Student: The target is a bacterial uracil-DNA glycosylase-like domain-containing protein: MRRPALRLPVLSAEERPAAEERLAALHRELEACRACPKMIGPVVHGPPVPSRILLIGQAPGPREGSLGRPFAWTAGRTLFRWFEAALGVPEDELRRRVYMSAVARCFPGKAKGGGDRRPDPEEILRCRTHLAREVGILEPRLILPVGTLAVEQVLGHRGPLAGVIGEARRARFHGVEADVICLPHPSGASTWHKTEPGISLLGRALRLIAEHPEAARAFAGAAPAAAAASDEPP

The starting minibinder is: SEEELEELIDDQVEDFGNYFQWSLGETPDGAKEIVRKRLEANPELMKNAELIQSILNNVYSKMTPEQQKKLMENLGFKPQ

Structure prediction before any mutation:
């Protein structure tokens, strides 16, 4: 399949610095957000990567706020292992080439009886305005919702994940049309991605990502394991 | 190290708590104790889907019928 001509809305060499600056400004506003009294700051966001690939998680856990990085908890490590195993892309490279976000940007706190509180519908709605602005700046061509909340927000899907994982879909999200490849939540407690058909469906989703034109473009210069972490050992 | 193992177990117990909270709206009584006990007995358990299934079966037996229905319908859990 031929790639679209340069006339399509892609981030050019000139557009990337402006988009990065707009994302950085948005991040400063996001850090000042206090709209949800029950959410626990600080807000969690990644760097202002002007990428056509948008990854959408569910919500930060308790450690991600203090670490200042999305996906820094146990489930996040599993997510990065999936990408490294399937695409040869280590965590640092993925973070540099993919814009990382979530439905909720603050830690929801602990629920009575343990576990992380699920954000209320009102909290999801309020926080959605930040994601809508990010989408308007990024104009993503590939969206990767991770877990049921993110899948529902992007596709409106409420049924079993087997109905959407392992496929590429086309959707309009905050006024932008993009390809959508869904991933299951990487929770260690879930057996879904550790048994069939989940193992096979996850594998197909990761192959679809690897073969996607935006992933090929984003990771074309990625070196093997030697460049995975940094230029220098710790 | 013993400290690294304890932290890993704490993280995994919390992961189960999150799993229940987001799927059921609450963590079933005694579920975290069951999970911790099983992880302490076998720290490699999270690499084994059958052992995870065994933990979930044990917790499932202590759930209300409504919680059981949600776990089966929303998460595809099949009690063994």
């Amino acid at each position: 399949m031929r790639r679209p001509a340069l006339r399509l809305p892609v981030l050019s060499a000139e557009e990337r610095p402006a988009a990065e600056e707009r994302l950085a400004a948005l991040h400063r506003e996001l850090e000042a957000c206090r709209a949800c009294p029950k959410m626990i700051g600080p807000v969690v966001h990644g760097p202002p990567v002007p990428s056509r690939i948008l990854l959408i998680g569910q919500a930060p856990g308790p450690r991600e706020g203090s670490l200042g990085r999305p996906f820094a908890w146990t489930a996040g490590r599993t997510l990065f292992r999936w990408f490294e195993a399937a695409l040869g892309v280590p965590e640092d490279e993925l973070r540099r080439r993919v814009y990382m976000s979530a439905v909720a940007r603050c830690f929801p706190g602990k629920a009575k009886g343990g576990g992380d509180r699920r954000p209320d519908p009102e909290e999801i709605l309020r926080c959605r305005t930040h994601l809508a602005r990010e989408v308007g700046i990024l104009e993503p061509r590939l969206i990767l919702p991770v877990g049921t909340l993110a899948v529902e927000q992007v596709l409106g899907h409420r049924g079993p994940l087997a109905g959407v994982i392992g496929e590429a879909r086309r959707a309009r999200f905050h006024g932008v049309e993009a390809d959508v490849i869904c991933l299951p939540h990487p929770s260690g407690a879930s057996t879904w991605h550790k048994t069939e058909p989940g193992i096979s469906l996850l594998g197909r989703a990761l192959r679809l990502i690897a073969e996607h034109p935006e992933a090929a473009r984003a990771f074309a210069g990625a070196a093997p394991a030697a460049a995975a972490a940094s230029d220098e050992p710790p | 190290s013993e400290e690294e193992l304890e932290e890993l177990i704490d993280d995994q117990v919390e992961d189960f708590g999150n799993y229940f909270q987001w799927s059921l709206g609450e963590t079933p009584d005694g579920a975290k104790e069951i999970v911790r006990k099983r992880l302490e007995a076998n720290p490699e358990l999270m690499k084994n889907a059958e052992l995870i299934q065994s933990i979930l079966n044990n917790v499932y037996s202590k759930m209300t019928p409504e919680q059981q229905k949600k776990l089966m319908e929303n998460l595809g859990f099949k009690p063994q």

All structures and binding outcomes here are computed predictions, not measurements.

With this binder as the template, does Q21→F retain, exceed or fall short of its predicted binding?

Tutor: It falls far short. Q21 rests against the target's A111 and G115 and hydrogen-bonds to the G114 backbone. Phenylalanine's side chain cannot make that bond, which may be why the variant has no reliable placement.

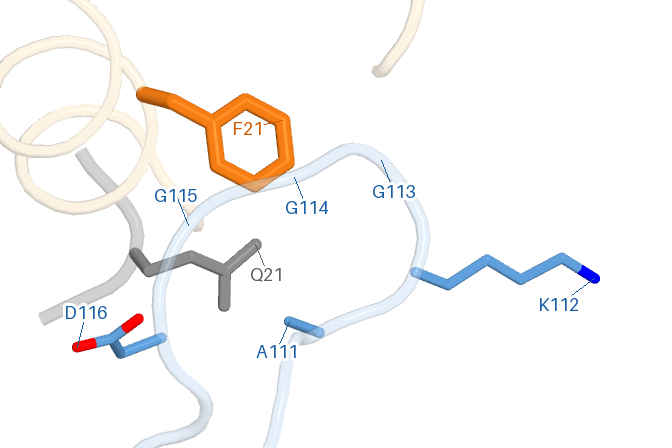
Q21→F overlaid on the template's pose, with the old side chain gray, the new one orange and target residues A111 to D116 blue. The close-ups each come from a single predicted structure, whose polar contacts are dashed; the text goes by what most predictions agree on, which may be fewer bonds.

Student: Is the binder predicted to be worse after F16→V with G17→Y?

Tutor: Yes, much worse, with no clear binding position. F16 lies against target A189, and G17 grazes target G115. Valine shortens the first contact and tyrosine could crowd the second, but their effects cannot be separated.

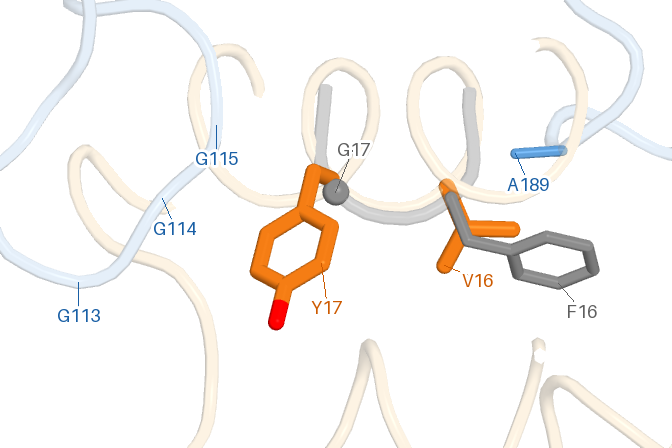
F16→V and G17→Y with target G113, G114, G115 and A189.

Student: Does modelled binding rise after D11→S with F16→Y?

Tutor: No, it falls steeply, and the docking is uncertain. D11 leans on target W73, which serine may not reach, while tyrosine adds a hydroxyl to the ring beside target A189. This step alone cannot assign blame.

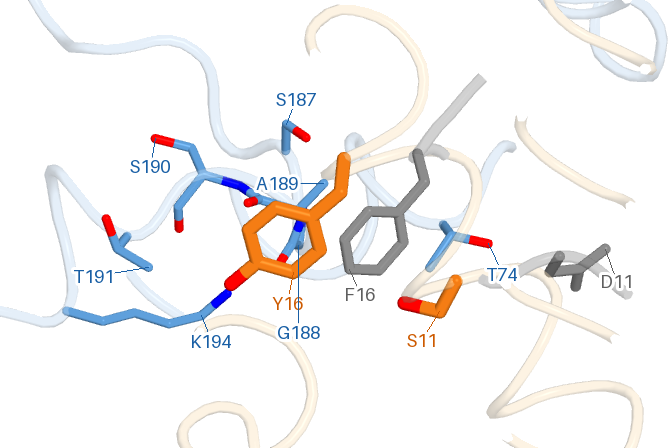
D11→S and F16→Y, overlaid near target T74 and S187 to T191.

Student: True or false: E14→T would boost predicted affinity.

Tutor: False; it drops sharply, leaving no dependable complex. E14 forms a salt bridge with target K110, although it also sits near the like-charged target D116. Threonine removes both attraction and repulsion, so the bridge probably matters more.

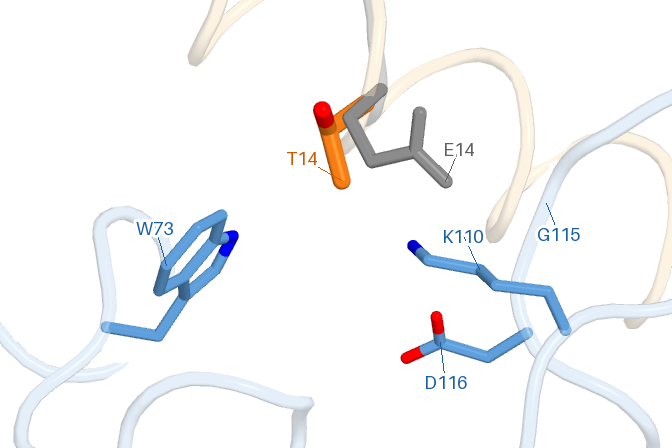
E14→T, overlaid near target W73, K110 and D116.

Student: True or false: D15→F strengthens computed binding.

Tutor: False; it gets far weaker. D15 hydrogen-bonds to the target's S187 and G188 backbone. A bulky, nonpolar ring seems ill suited to those polar partners, though its own contacts are unresolved.

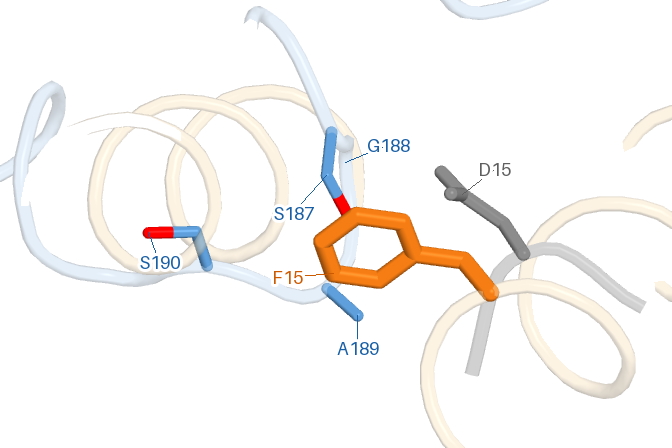
D15→F, overlaid near target S187 to S190.

Student: Would Q21→Y help or hurt?

Tutor: It is predicted to hurt badly, again without a trustworthy fit. Tyrosine can hydrogen-bond, but its hydroxyl sits beyond a rigid ring, probably misplaced for glutamine's bond to target G114.

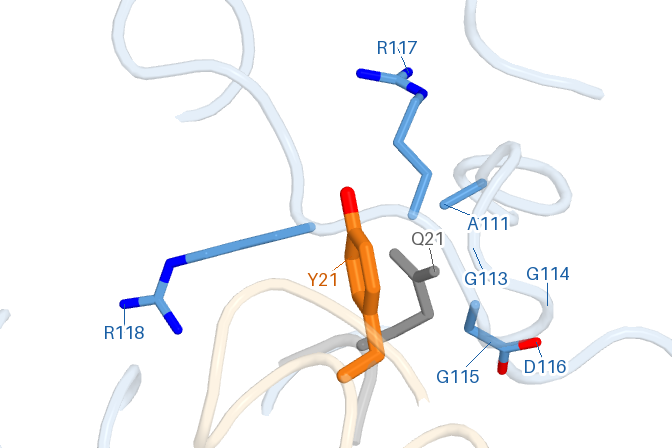
Q21→Y with target A111 and G113 to R118.

Student: Does F16→Y alone retain, exceed or fall short of the template's expected binding?

Tutor: It falls far short, so this replacement is damaging even without D11→S. The methyl group of target A189 may favor a wholly nonpolar ring, but there is no firm structure to confirm that.

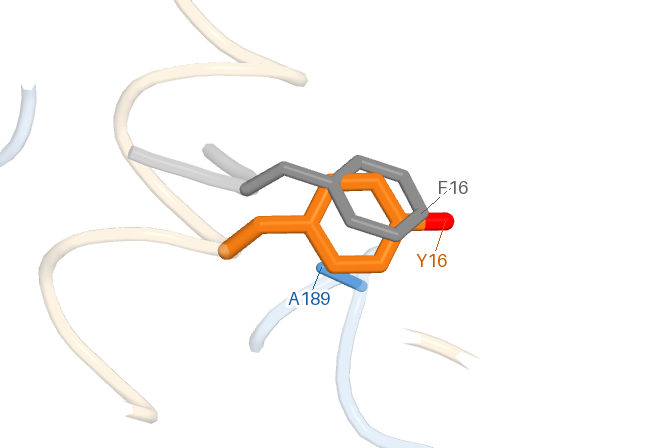
F16→Y with target A189.

Student: Is predicted binding worse after N18→F with K32→H?

Tutor: Yes, far worse, and the binder's position is unsettled. N18 hydrogen-bonds to both the backbone and side chain of target D116, whereas K32 only brushes target G113 and G114. Losing the amide is a plausible cause, but it is not isolated.

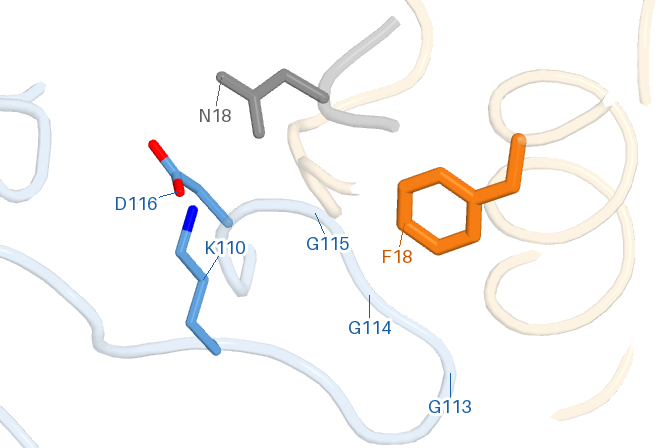
N18→F, overlaid near target K110 and G113 to D116.

Student: Does computed binding rise after L56→G?

Tutor: No, it plunges, with no convincing arrangement. L56 makes only slight contact with target A189 and T191, which explains little. Glycine may instead loosen the binder's third helix.

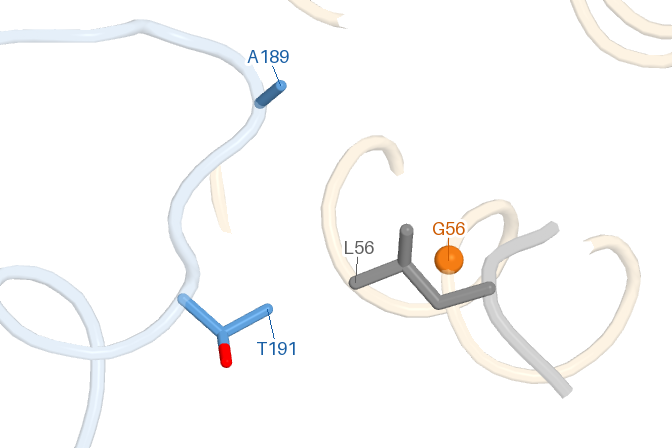
L56→G, overlaid near target A189 and T191.

Student: True or false: A49→M would raise the expected affinity.

Tutor: False; it goes far down. A49, also in the third helix, fits against target K194. Methionine may be too long for that space, although where it would lie is uncertain.

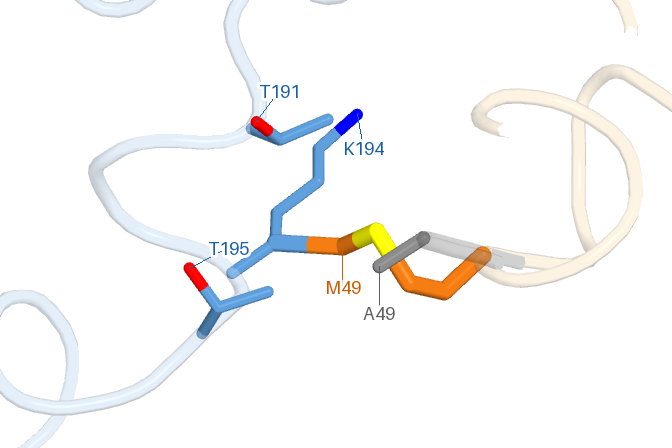
A49→M with target T191, K194 and T195.

Student: True or false: Y19→V with K32→N strengthens binding.

Tutor: False; predicted binding is much weaker, and the interface is poorly defined. Y19 covers target A189 and S190, which the short, branched valine may fail to do. The replacement at the peripheral K32 could also contribute.

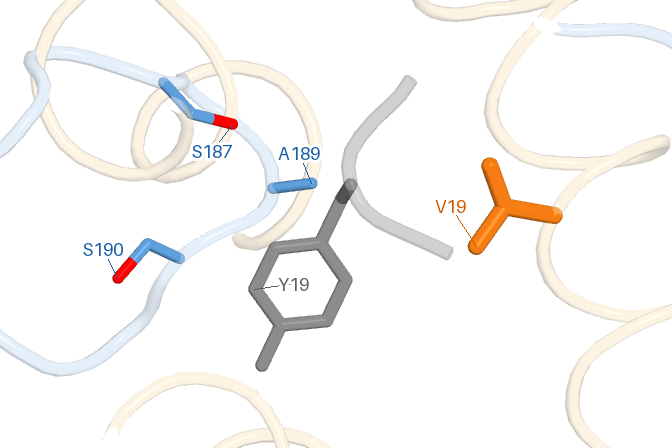
Y19→V, overlaid near target S187, A189 and S190.

Student: Would L56→R help or hurt?

Tutor: It hurts greatly in the prediction, and no reliable docking emerges. Arginine brings a long, charged chain where leucine skims target A189 and T191. Together with glycine's result, this suggests a need for hydrophobic bulk.

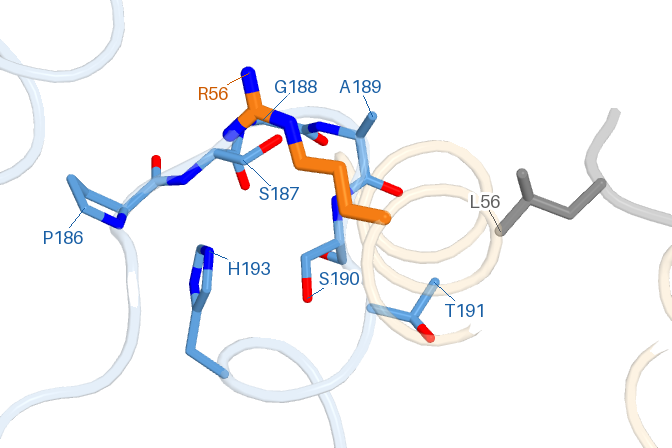
L56→R, overlaid near target P186 to T191.

Student: Does G17→S with N18→I retain, exceed or fall short of the template's modelled binding?

Tutor: It falls far short, with its placement in doubt. Isoleucine lacks the amide that N18 offers target D116, and serine adds bulk beside target G115. Either could be responsible.

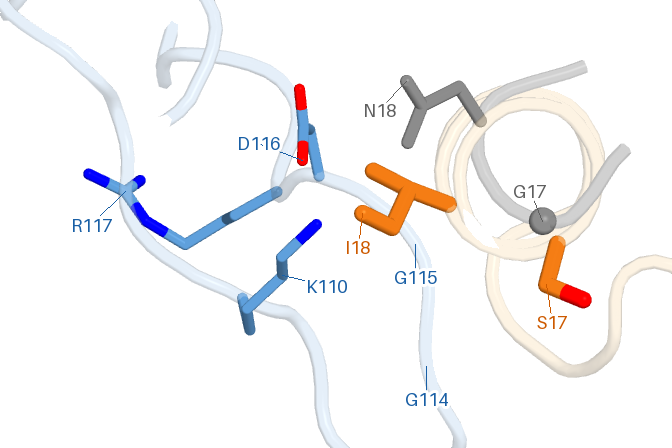
G17→S and N18→I, overlaid near target K110 and G114 to R117.

Student: Is the binder expected to be worse after E7→S with T27→K?

Tutor: Yes, by a wide margin. E7 forms a salt bridge with target R63, and T27, in a binder loop, hydrogen-bonds to the target's G114 backbone. Serine gives up the charge, and lysine approaches an already basic target loop. Both might hurt, but the new contacts are unclear.

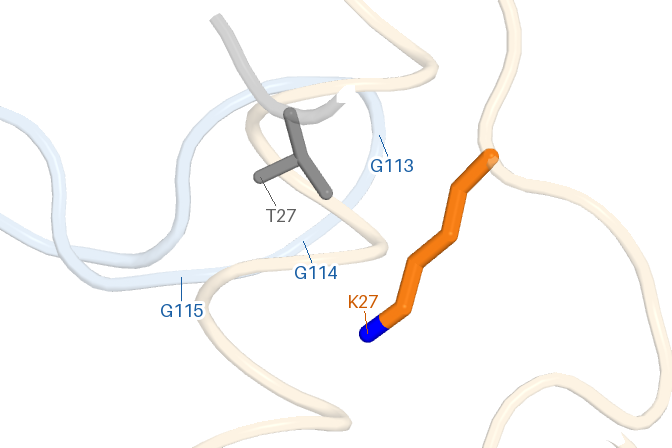
T27→K, overlaid near target G113, G114 and G115.

Student: Does predicted binding rise after Q21→L?

Tutor: No, it falls heavily, without a settled fit. Leucine is close to glutamine in size, so bulk alone is an unlikely explanation. Like phenylalanine and tyrosine, it lacks the amide that apparently secures target G114.

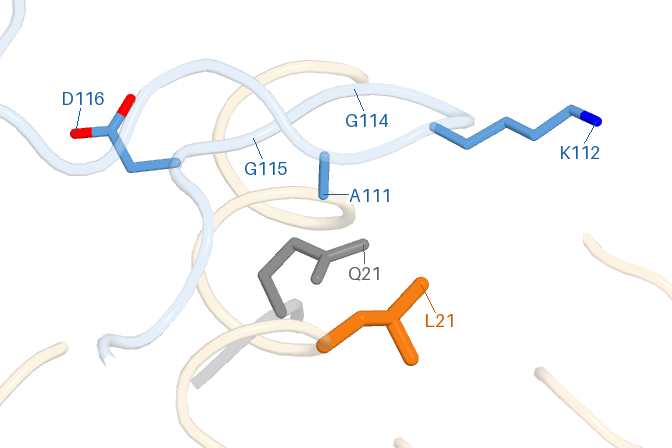
Q21→L, overlaid near target A111, G114 and G115.

Student: True or false: Y19→Q with W22→Y would boost affinity.

Tutor: False; computed affinity drops greatly, and the complex is uncertain. W22 nestles among target Q58, A59, R118, P119 and L149 and hydrogen-bonds to the D116 backbone. Tyrosine probably fills that pocket less well, but Y19 simultaneously loses its ring against target A189 and S190, so neither takes sole blame.

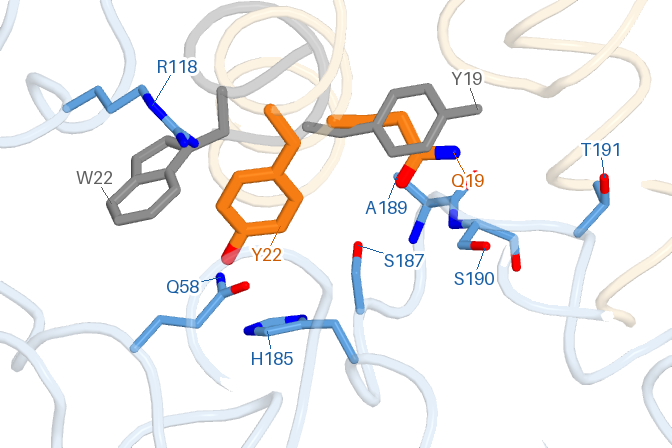
Y19→Q and W22→Y, overlaid near target Q58, R118, A189 and S190.

Student: True or false: L75→G strengthens binding over the template, still the starting design.

Tutor: True, predicted binding improves greatly, and this variant becomes the template. L75, in the fourth helix, only grazes target W192, and glycine only grazes target S190, so local contacts don't explain the gain. Elsewhere, binder D15 leaves target S187 and G188 and hydrogen-bonds to target T74. Removing the leucine may let the binder seat differently.

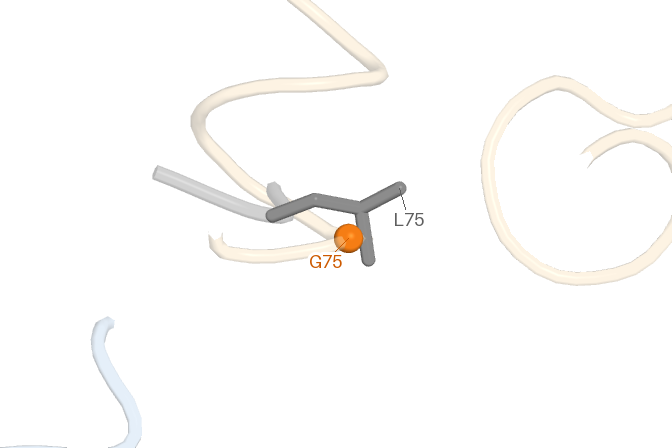
L75→G, with no target residue near enough to be drawn.

Student: Would adding D11→E and K32→R help or hurt?

Tutor: They help predicted binding, and both are kept. In this template, D11 forms a salt bridge with target R63 and both touches and hydrogen-bonds to target W73. The longer glutamate instead lies against target W73 and T74 and pairs with R77. R32 remains marginal, brushing target G115 as well as G113 and G114. Glutamate's reach is a plausible explanation, but neither replacement is tested alone.

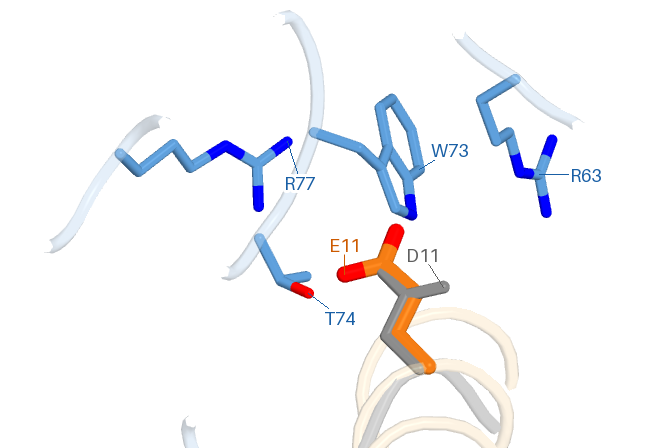
D11→E with target R63, W73, T74 and R77.

Student: Which design ranks best overall?

Tutor: The one carrying L75→G, D11→E and K32→R, which has a confidently modelled interface and is predicted to bind far better than the start: SEEELEELIDEQVEDFGNYFQWSLGETPDGAREIVRKRLEANPELMKNAELIQSILNNVYSKMTPEQQKKLMENGGFKPQ

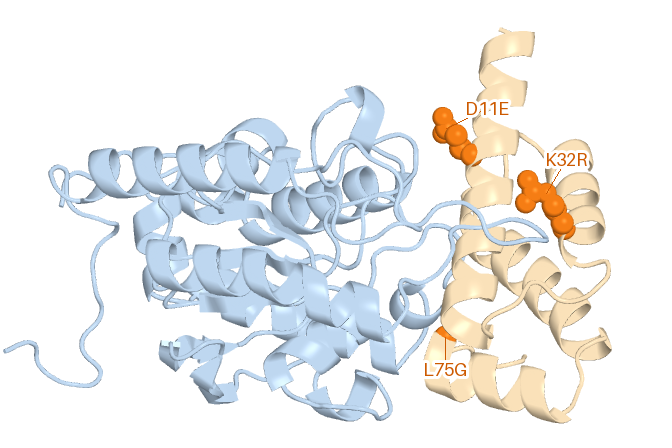
The whole final complex, with the target pale blue, the binder pale orange and side chains that differ from the start as orange spheres.

Student: What does this target want from a binder?

Tutor: The predictions favor an interface carried mainly by the binder's first helix. Acidic side chains at 11 and 14 pair with target R77 and K110, and aspartate at 15 hydrogen-bonds to target T74. Amides at 18 and 21, supported by T27, bond to the backbone of the target's glycine-rich loop. Aromatic F16 and Y19 cover target A189, while W22 fills the pocket beside target P119. In the third helix, the predictions favor a small side chain at 49 and leucine at 56, with I52 and Q53 meeting target T191. Glycine is favored over leucine at 75.

Single replacements argue against threonine at 14, phenylalanine at 15, tyrosine at 16, aromatics or leucine at 21, methionine at 49, and glycine or arginine at 56. Preferences at binder positions 7, 11, 17, 18, 19, 22, 27 and 32 are less certain, because those positions change only in pairs.